# A minibinder against a putative gamma-glutamylcyclotransferase

The starting design was a helical, 93-residue minibinder that laid its second helix across strands and loops of a putative gamma-glutamylcyclotransferase from Alphaproteobacteria. All structures and binding effects described here were predicted by a model, and none was measured experimentally.

Target: MNVYHLPLFAYGTLRDPDLIGAVLGRPLRPGSAHPARAPGFKAVYYPGRIYPALIRSPGAGAEGVLITGLSPFERDLLDAYEGDEYRRGPIATMLADEPELHEADAYLPVVTVPTDAHEWSLSRWQAEHKTRAIVSESAEAARLRERLIAIRPN

Starting binder: SEIEEALEILLDELEEIIKKKKENPDEDPKTFKKRAHFVMLMLINAFLEWEEKDGVDPKKTEEFKRFKKLVEEAEKLVPSGEAKKILGVVENR

Here is the predicted structure of the unmutated complex.
Amino acid sequence: MNVYHLPLFAYGTLRDPDLIGAVLGRPLRPGSAHPARAPGFKAVYYPGRIYPALIRSPGAGAEGVLITGLSPFERDLLDAYEGDEYRRGPIATMLADEPELHEADAYLPVVTVPTDAHEWSLSRWQAEHKTRAIVSESAEAARLRERLIAIRPN
Amino acid sequence: SEIEEALEILLDELEEIIKKKKENPDEDPKTFKKRAHFVMLMLINAFLEWEEKDGVDPKKTEEFKRFKKLVEEAEKLVPSGEAKKILGVVENR
Repeated sequence: MNVYHLPLFAYGTLRDPDLIGAVLGRPLRPGSAHPARAPGFKAVYYPGRIYPALIRSPGAGAEGVLITGLSPFERDLLDAYEGDEYRRGPIATMLADEPELHEADAYLPVVTVPTDAHEWSLSRWQAEHKTRAIVSESAEAARLRERLIAIRPN
Repeated sequence: SEIEEALEILLDELEEIIKKKKENPDEDPKTFKKRAHFVMLMLINAFLEWEEKDGVDPKKTEEFKRFKKLVEEAEKLVPSGEAKKILGVVENR
């Protein structure tokens, strides 16, 4: 396998199994999500949004999951879902239970995020926003899948 | 720059972790590896940021030469089998 098949480090709303399942159009397979950390990062609110940005923060470590087994098409789905507010790029991560290096792709903000932005929490988003967000995001994800299937080469 | 400052702080921290292990040989090897590797990965991510934002080739910097020396020293103290993989994230770019 080459570098084009890096696992995804999900630090934000894609850590929620219902949301990533909606984006992919399938549940994650058992054993494909591994608790992990991104040393030197923290997850904060993306400016003006209820979802996060991963920003560099020396001395911090962002909580997340490494997601393996994504197909090239599913990577395209995630790129479309994350849109133009993020770019996908490689970072170094480690498993939560083992200090083993795992290079991974992460969705990084395309804007400069203030260093005093408030820290983002998955549990807070799940409690305060998920019920409404999942309805709209599932509908959008389904539409994106249909569009990408229609233009998919062969 | 801010990235250079962060690298210096992190290199000093890694060096201190190594020094403490030398001073306390009975320290649990797993504790040492956990601390050292976390800092090493913070350093890798800082090198990747430096390359991306400033166009610096990290492997040609004095900071990376110091990093490599410390990683190799840590590996001699407590072999992990990870040193080549860790250095390779930067060296193989």

On helix 2, the binder's Phe38, Leu41 and Met42 gathered around target Pro39, while its Asn45 hydrogen-bonded to the target backbone at Pro39 and Ala92. Farther along, binder Glu49 and Glu52 formed salt bridges with target Arg56 and Arg87, respectively. Helix 4 and the loop before it met the target around Glu100 and Leu101.

## The hydrophobic patch and its flanking loops

The binder substitution Leu41→Arg was predicted to diminish binding sharply. Leucine had rested on a hydrophobic patch made of target Pro39, Ala92, Met94 and Leu101. The mutant could not be placed reliably, so its contacts were unknown, but burying a charge there would probably be costly.

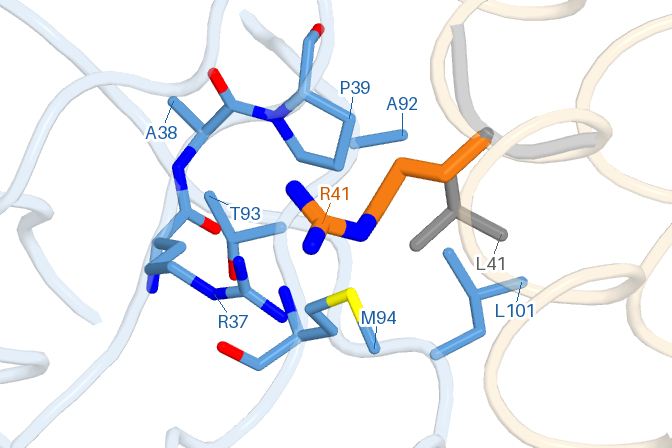
Leu41→Arg overlaid on the earlier pose near target Pro39, Ala92, Met94 and Leu101, with the old side chain gray, the new one orange and target residues blue. Dashes in these pictures mark polar contacts in a single prediction; the description keeps to bonds found in a majority of the models.

Glu82→Lys, in the binder's loop, diminished predicted binding. Although glutamate had sat near the like charge of target Glu100, it had also hydrogen-bonded to the backbone of Leu101. Lysine only grazed target Pro99 and Glu100, suggesting that the bond outweighed the repulsion.

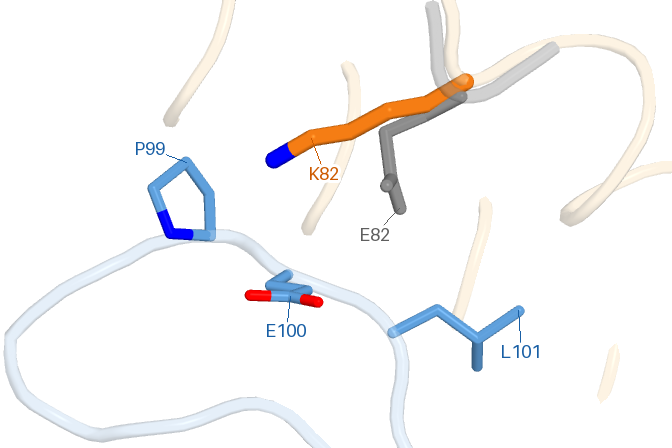
Glu82→Lys beside target Pro99, Glu100 and Leu101.

With Glu82→Ile, binding was also predicted to diminish. Isoleucine's side chain could not replace the hydrogen bond and scarcely reached target Pro99. Binder His37 also lost its bond to the backbone of that proline.

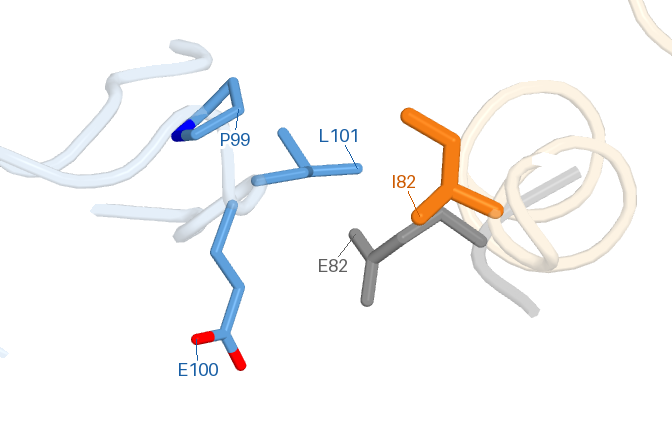
Glu82→Ile near target Pro99, Glu100 and Leu101.

Leu41→Phe was predicted to boost binding greatly. The ring kept leucine's partners and also reached target Glu100, probably filling the patch more completely while staying nonpolar. Despite losing a hydrogen bond between the backbone of binder Asn45 and target Arg56, this mutant replaced the starting sequence as the best design so far.

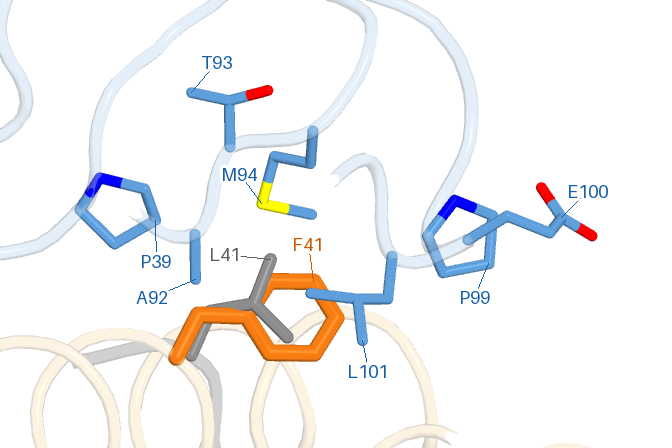
Leu41→Phe among target Pro39, Ala92, Met94, Glu100 and Leu101.

Adding Met42→Gln boosted predicted binding further. Like methionine, glutamine lay against target Pro39 and Gly40, but it also hydrogen-bonded to the backbone of Gly59. Glycine leaves its backbone accessible, which may explain why an amide suited this loop. The best design so far now carried Phe41 and Gln42.

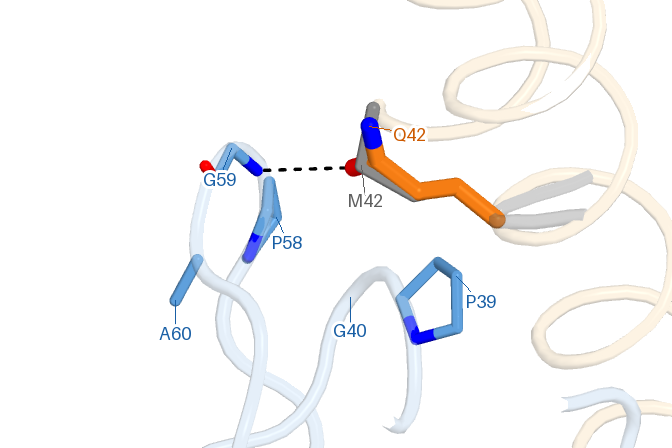
Met42→Gln beside target Pro39, Gly40 and Gly59.

Gln42→Leu was predicted to diminish binding substantially. Leucine held only target Pro39, giving up Gly40 and the bond to Gly59. Binder Phe38 and Phe41 also lost touch with target Gly59 and Ala92, respectively, and new polar contacts with target Arg56 apparently could not compensate.

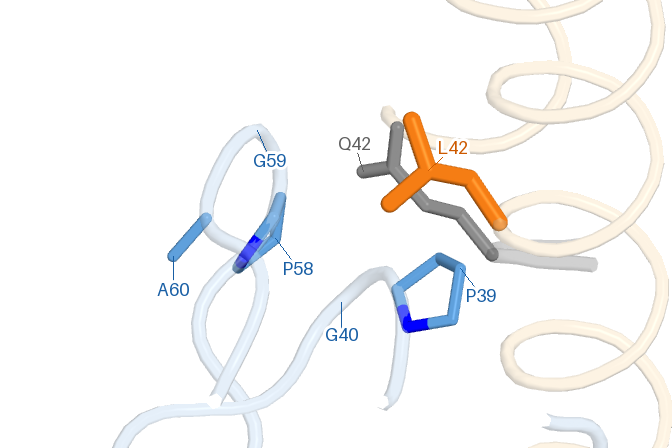
Gln42→Leu with target Pro39, Gly40 and Gly59.

For Phe41→Lys, the prediction was greatly diminished binding. The binder adopted a different pose, with lysine forming a salt bridge to target Asp18. As with arginine, the hydrophobic patch seemed unable to accommodate a charge.

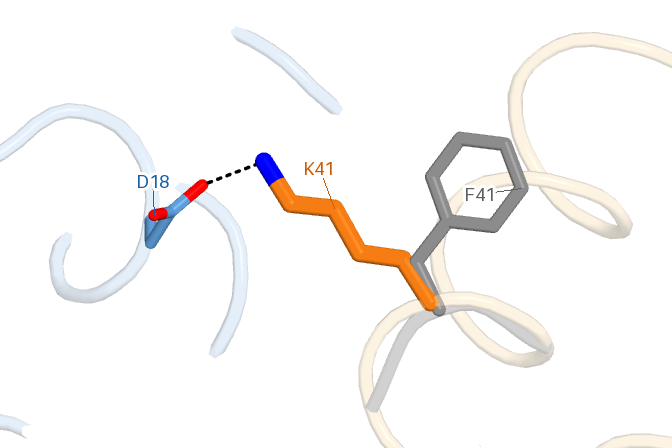
Phe41→Lys near target Asp18, with the old binder overlaid on the new pose.

## Around the target's Glu98–Leu101 stretch

His37→Gln, on helix 2, was predicted to diminish binding. Histidine had leaned on target Pro99 and hydrogen-bonded to its backbone, whereas glutamine merely brushed Pro99 and Glu100. Binder Phe41 also left target Ala92. Polarity alone was apparently insufficient here.

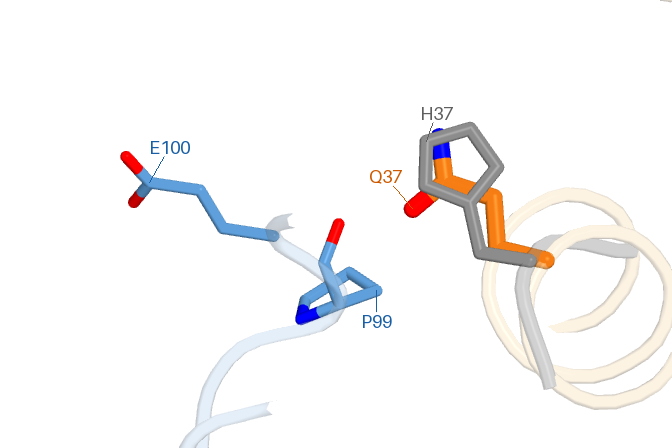
His37→Gln next to target Pro99 and Glu100.

His37→Tyr likewise diminished modelled binding. Its ring stayed against target Pro99 without the hydrogen bond, and binder Glu82 lost its hold on target Glu100 and Leu101. Together, these mutants suggested that histidine's particular geometry allowed it to pack and bond at once.

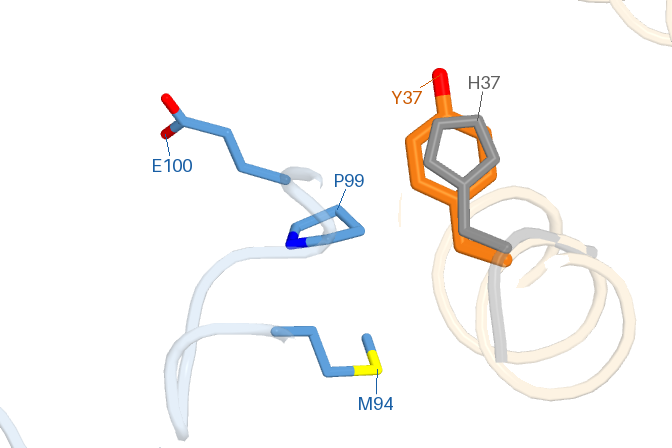
His37→Tyr with target Met94, Pro99 and Glu100.

Phe41→Pro was predicted to diminish binding severely. Proline still met target Pro39, Met94 and Leu101 but missed Ala92 and Glu100, and binder His37 lost its hydrogen bond. Besides being smaller, proline lacks a backbone NH and may have distorted helix 2.

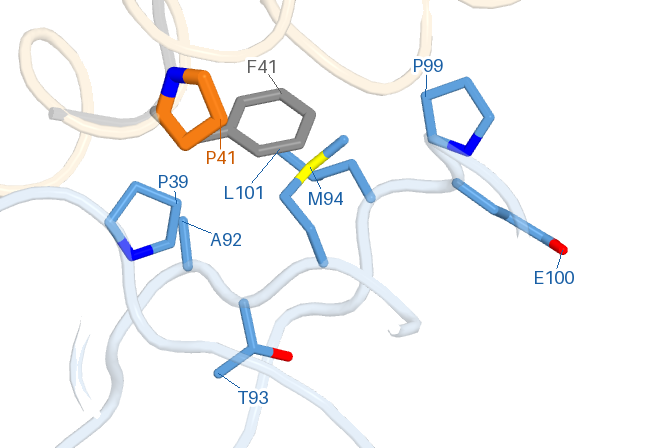
Phe41→Pro among target Pro39, Ala92, Met94 and Leu101.

Lys30→Gln, early in helix 2, left predicted binding about the same. A salt bridge with target Glu98 gave way to contact with Pro99. Charge pairs at an interface's rim compete with water, so this one may have contributed little. Lys30 was retained.

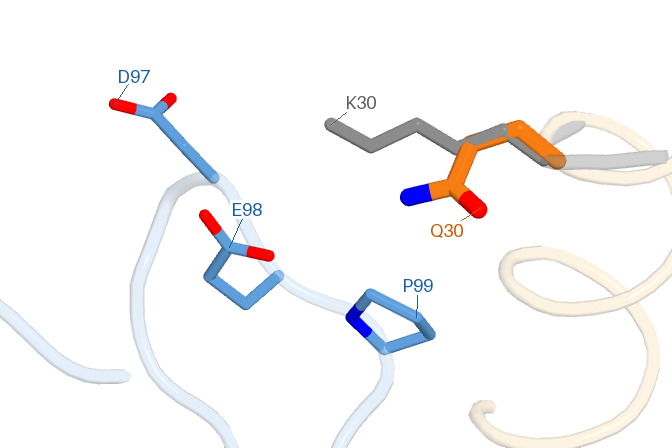
Lys30→Gln near target Asp97, Glu98 and Pro99.

On helix 4, Lys85→Leu made little difference to predicted binding and was not carried forward. Lysine had lain against target Leu101 and hydrogen-bonded to its backbone, while leucine hardly reached it. The contacts did not explain why this loss was tolerated when the one at binder position 82 was not.

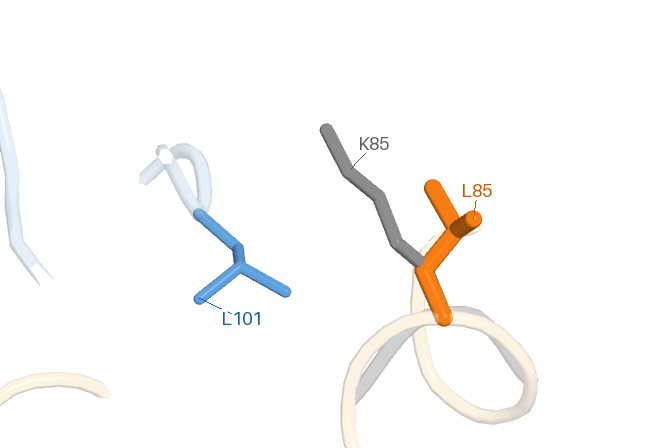
Lys85→Leu beside target Leu101.

## Along the binding face of helix 2

Phe38→Val was predicted to diminish binding. Phenylalanine had spread across target Arg37, Pro39, Gly59, Gly61 and Met94, of which valine reached only Met94. The short, branched side chain was probably too small to cover this surface.

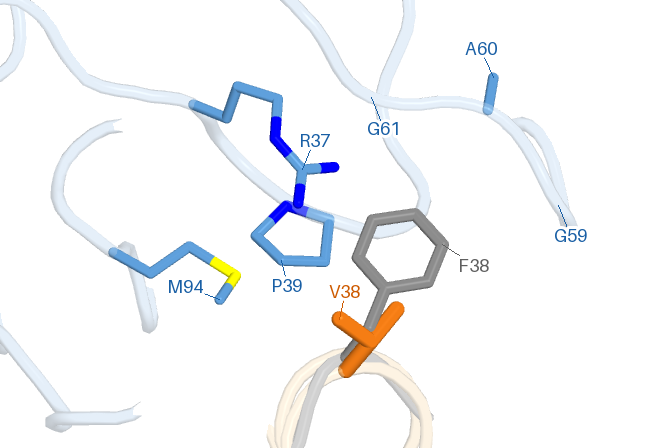
Phe38→Val with target Arg37, Pro39, Gly59, Gly61 and Met94.

With Phe41→Trp, predicted binding diminished steeply. Tryptophan kept most of the patch but lost target Ala92, and the neighbouring binder Phe38 came away from target Arg37 and Gly61. The larger ring seemed to exceed the available room.

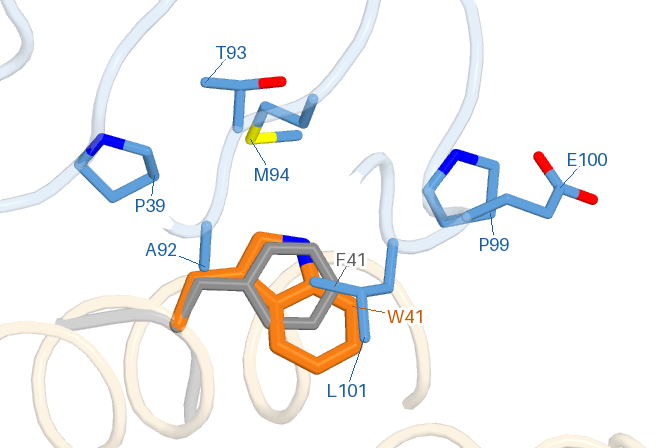
Phe41→Trp among target Pro39, Ala92, Met94, Glu100 and Leu101.

Lys34→Arg was predicted to leave binding essentially unchanged, and lysine stayed. Both long, positive side chains rested on target Pro99. The bridge from binder Lys30 to target Glu98 disappeared, again suggesting that it was dispensable.

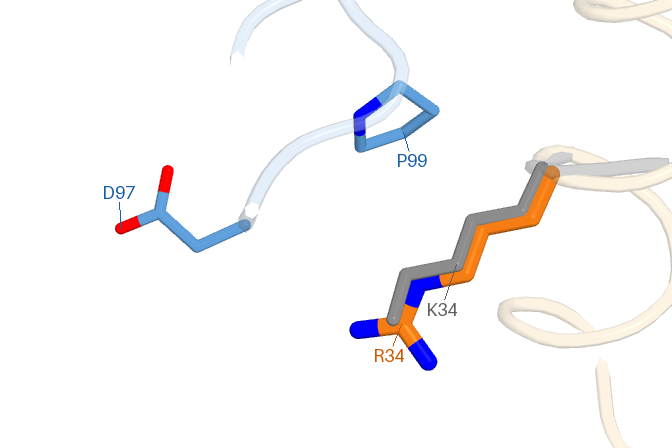
Lys34→Arg near target Asp97 and Pro99.

Lys30→Ile had no appreciable effect on predicted binding either. Isoleucine gave up the bridge to target Glu98 and found no lasting partner, consistent with a peripheral position. The best design so far kept its lysine.

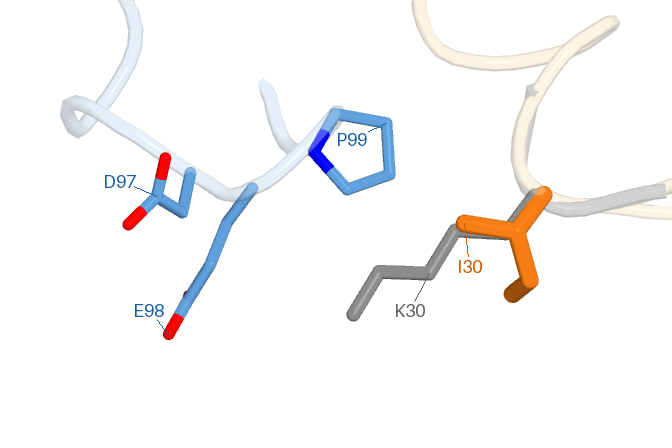
Lys30→Ile with target Asp97, Glu98 and Pro99.

Gln42→Phe was predicted to diminish binding greatly. The ring touched target Pro39, Gly40, Pro58 and Gly59 but could not supply glutamine's hydrogen bond. As with leucine, binder Phe38 lost target Gly59 and binder Phe41 lost target Ala92, so glutamine may have helped to seat its neighbours.

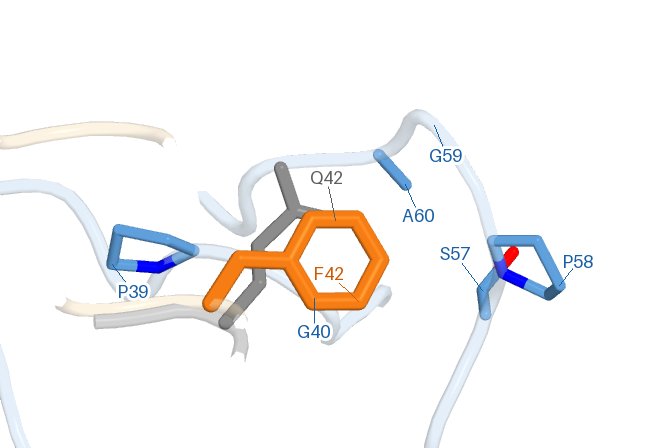
Gln42→Phe beside target Pro39, Gly40, Pro58 and Gly59.

## The interface as a whole

The best design overall combined Leu41→Phe with Met42→Gln, which together were predicted to boost binding greatly over the start.

Final binder: SEIEEALEILLDELEEIIKKKKENPDEDPKTFKKRAHFVMFQLINAFLEWEEKDGVDPKKTEEFKRFKKLVEEAEKLVPSGEAKKILGVVENR

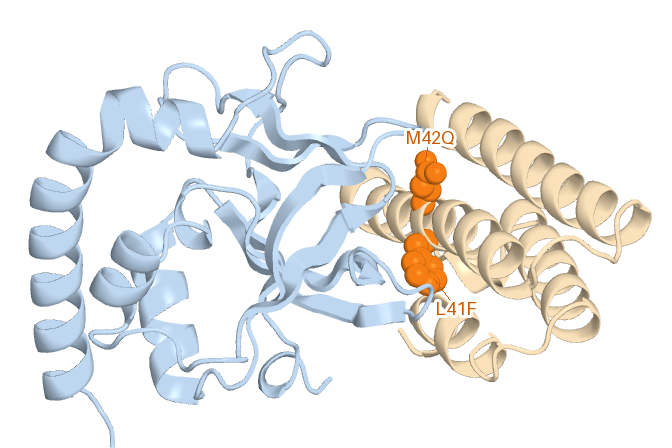
The final complex, with the target pale blue, the binder pale orange and the substituted side chains, Phe41 and Gln42, as orange spheres.

For this target, the predictions favored a helix with an aromatic centre bordered by hydrogen bonds to the target's backbone. Phenylalanine suited binder positions 38 and 41, over target Pro39 and Met94. Around them, binder His37, Gln42 and Glu82 bonded to target Pro99, Gly59 and Leu101, respectively, and fared better than every alternative tried. Binder Asn45, Glu49 and Glu52 added polar contacts whose importance went untested, while positions 30, 34 and 85 tolerated the substitutions made.

The predictions argued against a positive charge, proline or tryptophan at binder position 41, a small side chain at 38, and any substitution at 37, 42 or 82 that gave up the hydrogen bond to the target's backbone.